This site on an actinomycete MerR regulatory protein posed a problem of mixed chemistry. Its helices and loops placed methionines, alanines and other nonpolar residues beside aspartates, an arginine and exposed backbone. A binder had to cover the greasy patches while supplying partners for the polar groups it took away from water.

Target sequence: MTERTRGVFAISVAADMVAMQIQNLRVYERRGLVDPDRTAGGTRLYSPADIDRLHRIRDLLAAGLNLAGIAEVLRLEDRVRRLEGEVERLRGRRTP

Starting antibody Fv: VH: QVQLVQSGAEVKKPGASVKVSCKASGYTFTNYYINWMRQAPGQGLEWMGWIDSKNGETTYADKFQGRVTFTLDTSISTAYMELSRLRSDDTAVYYCARAFRGSYSNEADKWGQGTLVTVSS VL: DVVMTQSPLSLPVTLGQPASISCRSSQSLENKYGISLLHWYLQKPGQSPQLLIYLASRRGWGVPDRFSGSGSGTDFTLKISRVEAEDVGVYYCMQALQSPSTFGQGTKLEIK

The structures and effects described here were all predicted by a model, and none was tested by experiment. Binder residues carry H: or L: for the heavy or light chain, target residues have no prefix, and numbering is sequential along each chain.

At the start, CDR-H3 formed backbone hydrogen bonds with A19 and Q21 and engaged R58 through H:S103, H:S105 and H:E107. CDR-L1 lay against V13, D16 and M17, while CDR-L2 reached A19, H55 and A63. Each round began from the best design so far, called the parent.

## Round 1: H:K54

Replacing K with E at position H:54, in CDR-H2, was computed to be neutral. Neither side chain held a steady contact with the target, which probably explains why reversing the charge mattered so little. The starting design remained the parent.

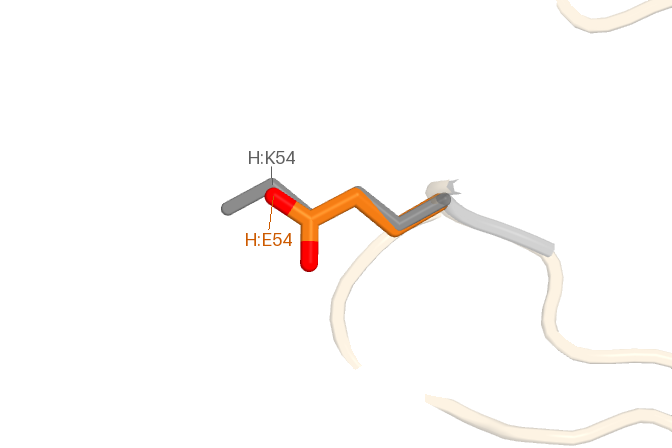
K to E at position H:54, with the old side chain gray and the new one orange; target residues, blue in close-ups, were too distant to draw. Only one of the repeated predictions is pictured each time, with dashes for its possible hydrogen bonds; the description keeps to bonds found in a majority of the models.

## Round 2: H:F100 and L:I35

Two replacements, F to L at position H:100 and I to V at position L:35, were together computed to be favorable. In CDR-H3, leucine packed against L61 as phenylalanine had, and in CDR-L1, valine kept isoleucine's contact with M17. The backbone of neighboring H:R101 also gained a hydrogen bond to N24.

Smaller nonpolar side chains may have let the loops settle better while covering the same patches, though neither replacement could be credited alone. Both entered the new parent.

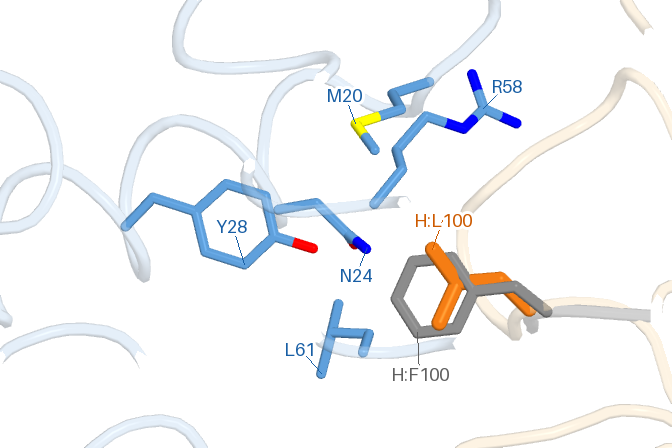
F to L at position H:100, shown with M20, N24, Y28, R58 and L61.

## Round 3: L:E30

E to Q at position L:30 made no appreciable computed difference. This CDR-L1 residue had no lasting target contact as either acid or amide. Nearby L:Y33 picked up packing against M17, but without an overall gain, and the parent stood.

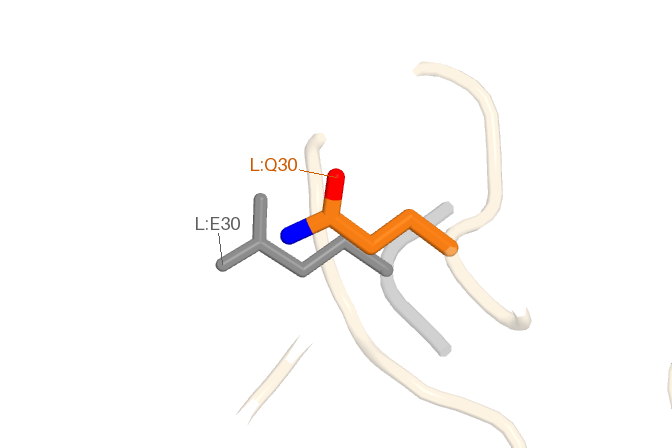
E to Q at position L:30, with no target residue near enough to draw.

## Round 4: H:R101

In CDR-H3, R to L at position H:101 was computed to be unfavorable. The backbone hydrogen bond to N24 disappeared, and leucine only grazed that residue. Since leucine has the same backbone groups, the effect was presumably indirect, perhaps a shift in the loop's shape. Arginine was retained.

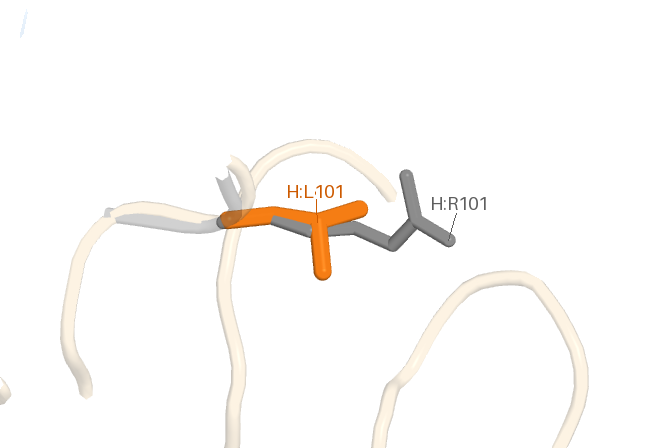
R to L at position H:101, with no target residue within drawing distance.

## Round 5: H:L100 and L:N31

The pairing of L to I at position H:100 with N to S at position L:31 was computed to be strongly unfavorable. In the parent, the leucine rested on L61 and the asparagine hydrogen-bonded to the backbone of D16. The variant could not be placed reliably on the target, so its contacts were unknown.

Isoleucine's branch near the backbone might have disturbed CDR-H3, or serine might have been too short to reach D16. The two effects could not be separated, and both replacements were dropped.

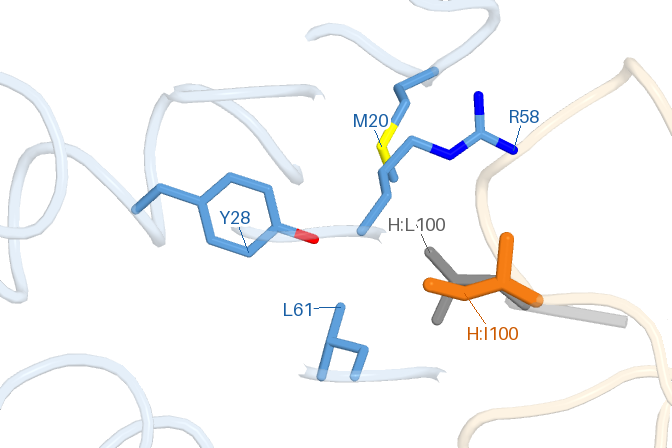
L to I at position H:100, shown with M20, Y28, R58 and L61.

## Round 6: L:V35

V to Y at position L:35 was computed to be unfavorable by a wide margin. Valine had packed against M17, whereas tyrosine left the binding arrangement uncertain. Both isoleucine and valine had fitted here, suggesting room for a compact aliphatic group but not a phenol ring. The parent kept valine.

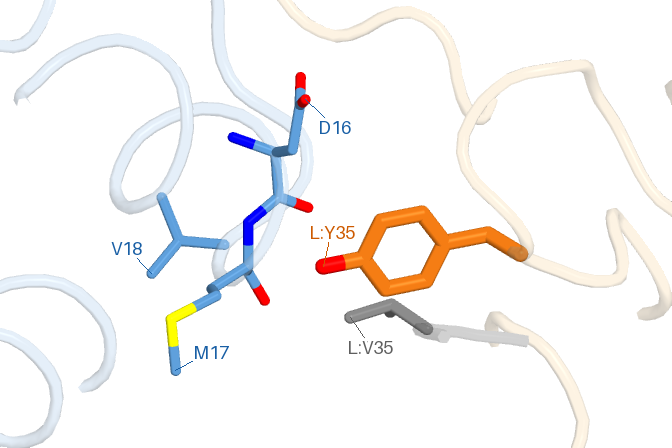
V to Y at position L:35, beside D16, M17 and V18.

## Round 7: L:R58

The computed effect of R to H at position L:58, in CDR-L2, was unfavorable. Arginine had both hydrogen-bonded to and packed against the target's H55; with histidine, no dependable model of the complex emerged. The shorter, mostly neutral side chain may have been unable to do both jobs, and it was not kept.

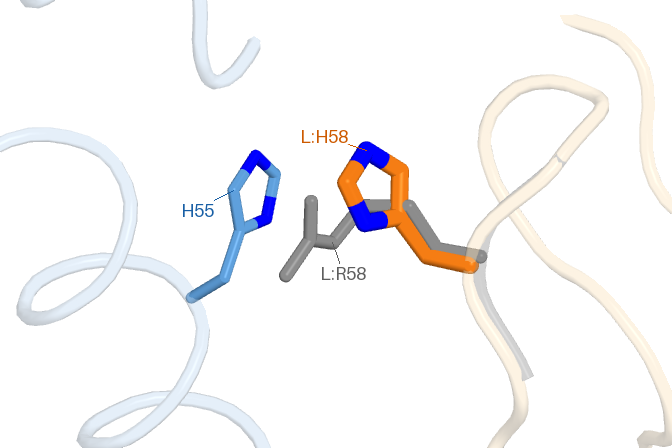
R to H at position L:58, beside the target's H55.

## Round 8: L:W61

Changing W to Q at position L:61 was computed to be unfavorable. In the parent, this CDR-L2 tryptophan lay across D59 and A63. Glutamine touched only A63, and framework residue L:Y54 also lost its packing against the target's R58. The broad indole probably offered coverage and local support that a slender amide could not, so tryptophan stayed.

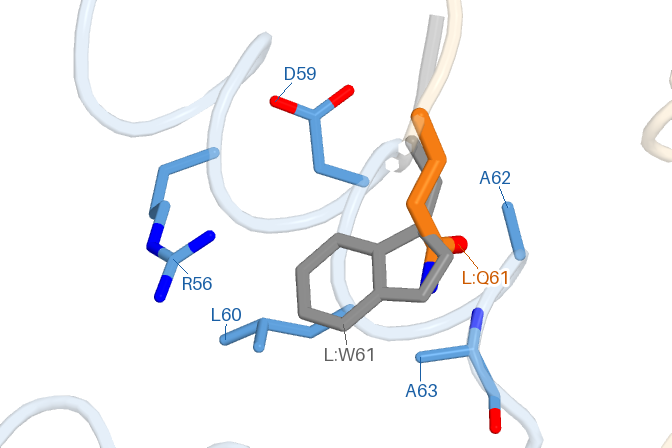
W to Q at position L:61, shown with R56, D59, L60, A62 and A63.

## Round 9: H:D109

Near the end of CDR-H3, D to Q at position H:109 was computed to be neutral. Glutamine packed against A62, which aspartate had only brushed. Elsewhere, H:Y104 gained a hydrogen bond to the D16 backbone and L:K32 formed a salt bridge with D16, while L:W61 lost its packing on D59. The contacts did not explain why these additions brought no benefit. The parent was unchanged.

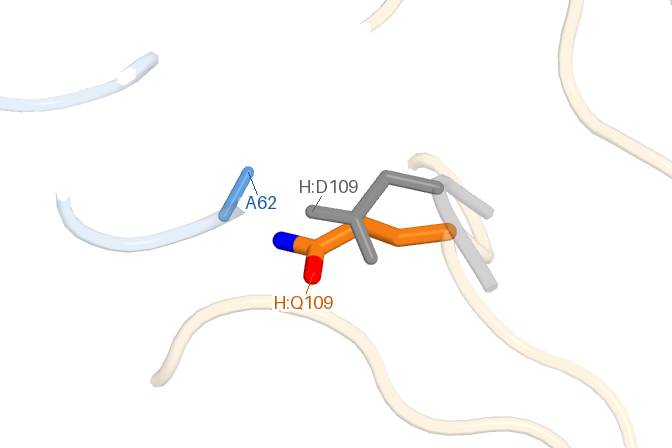
D to Q at position H:109, next to A62.

## Round 10: L:R58

R to F at position L:58 was computed to be strongly unfavorable. Arginine's contacts with the target's H55 gave way to a complex too uncertain to interpret. Phenylalanine can stack on histidine in principle, but its rigid ring lacks hydrogen-bond donors, so packing surface alone seemed insufficient. The replacement was discarded.

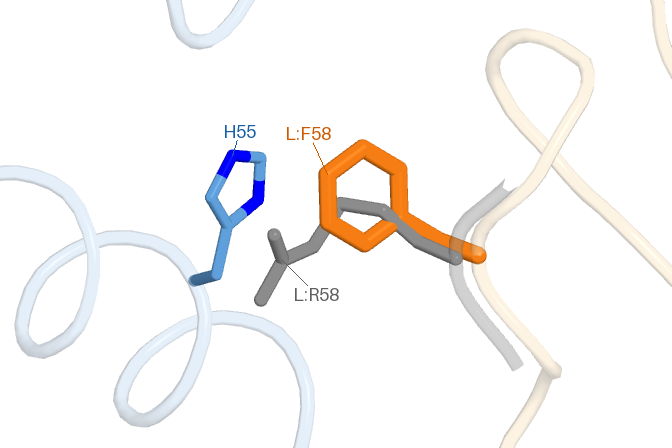
R to F at position L:58, with the target's H55.

## Round 11: L:R58

When the replacement was R to T at position L:58, the computed result was unfavorable. No trustworthy placement showed whether any contact with H55 survived. Threonine can form hydrogen bonds but was probably too short. Taken with histidine and phenylalanine, it suggested that arginine's reach and polar tip, and possibly its charge, mattered together. Arginine remained.

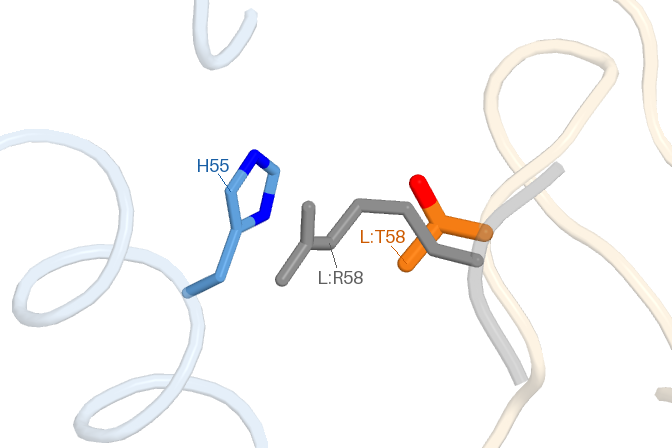
R to T at position L:58, near the target's H55.

## Round 12: H:Y104

Y to L at position H:104, in CDR-H3, was computed to be favorable. Leucine preserved the backbone-to-backbone hydrogen bond with A19 and the packing against A19 and M20, but gave up tyrosine's hydrogen bond and packing with D16. H:S103 also lost its bond to the A19 backbone, and L:W61 its packing on D59.

These losses did not account for the improvement. Possibly leucine suited the alanine and methionine surface better, while the bond to D16 had been worth little in competition with water. This variant became the parent.

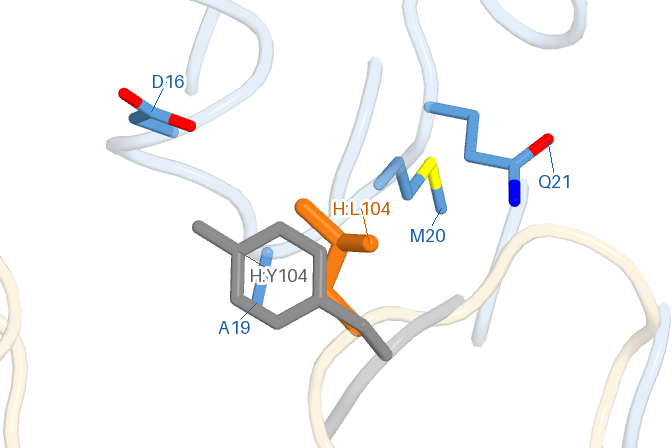
Y to L at position H:104, shown with D16, A19, M20 and Q21.

## Round 13: L:L55

In CDR-L2, L to Y at position L:55 was computed to be highly unfavorable. Leucine had sat against A19, and with tyrosine the antibody had no well-defined position on the target. Because H:L104 also met A19, a larger ring may have crowded a spot shared by both chains. Leucine was kept.

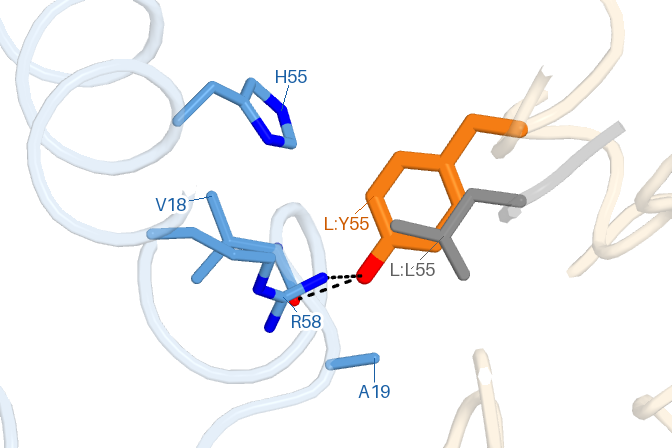
L to Y at position L:55, with the target's V18, A19, H55 and R58.

## Round 14: L:Y33

The replacement of Y with Q at position L:33 was computed to be favorable. Tyrosine had packed against V13 and D16; glutamine kept both contacts and added M17. A flexible, uncharged polar side chain may have let CDR-L1 follow this mixed helical surface more closely. The M17 contact was probably not the whole reason, since tyrosine had gained one in round 3 without benefit. Glutamine was carried into the new parent.

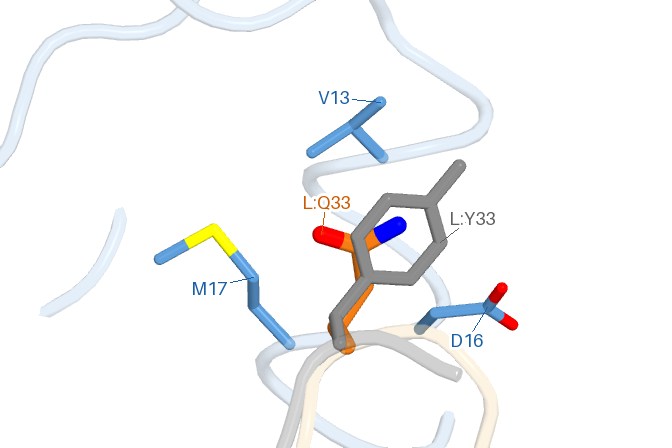
Y to Q at position L:33, beside V13, D16 and M17.

## Round 15: L:Q98

Q to E at position L:98, in CDR-L3, was computed to be neutral. Neither residue engaged the target consistently, so the added charge apparently had little to act on. The parent stayed as it was.

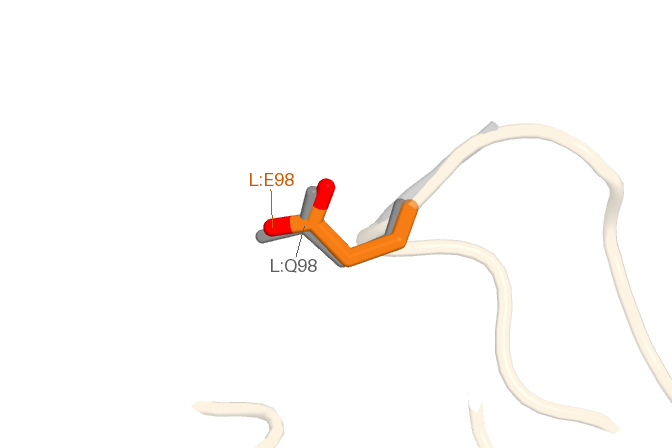
Q to E at position L:98, with no target residue close enough to show.

## The resulting design

The best design came from round 14. It combined F to L at position H:100, Y to L at position H:104, Y to Q at position L:33 and I to V at position L:35. It was computed to be far more favorable than the start, although its interface was predicted with only moderate confidence.

Final sequence: VH: QVQLVQSGAEVKKPGASVKVSCKASGYTFTNYYINWMRQAPGQGLEWMGWIDSKNGETTYADKFQGRVTFTLDTSISTAYMELSRLRSDDTAVYYCARALRGSLSNEADKWGQGTLVTVSS VL: DVVMTQSPLSLPVTLGQPASISCRSSQSLENKQGVSLLHWYLQKPGQSPQLLIYLASRRGWGVPDRFSGSGSGTDFTLKISRVEAEDVGVYYCMQALQSPSTFGQGTKLEIK

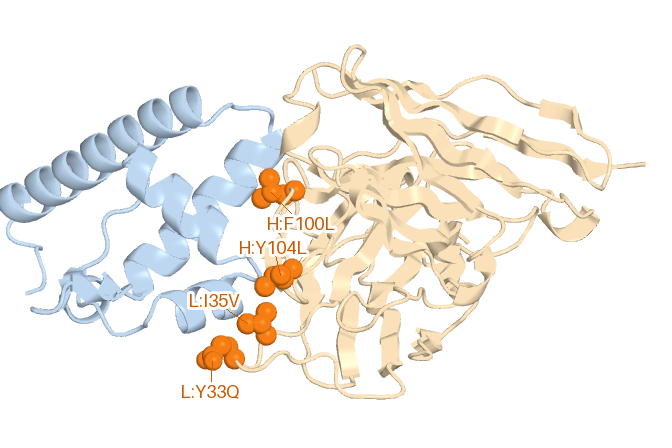
The final complex, with the target pale blue, the binder pale orange and side chains that differ from the start as orange spheres.

The predictions favored a binder that kept a polar network around the target's R58, with hydrogen bonds from H:S103 and H:S105 and a salt bridge from H:E107, while L:Y54 packed alongside and bonded to D59. H:Y32 and H:R98 held the backbone of L61 and A62. None of these binder residues was varied, so their importance was inferred from contacts alone. The CDR-H3 backbone added bonds to A19, Q21 and N24, and L:N31 reached the backbone of D16.

Around that network, the predictions preferred modest aliphatic side chains: leucine at H:100 against L61, leucine at H:104 against A19, M20 and Q21, leucine at L:55 against A19, and valine at L:35 against M17, with the gain at H:100 and L:35 seen only as a pair. They also favored flexible glutamine at L:33, broad tryptophan at L:61 over A63, and arginine at both H:101 and L:58, the latter facing H55. They disfavored tyrosine at L:35 or L:55, shorter or aromatic substitutes at L:58, and isoleucine at H:100 combined with serine at L:31, and they showed no benefit from changing charge at positions out of contact with the target.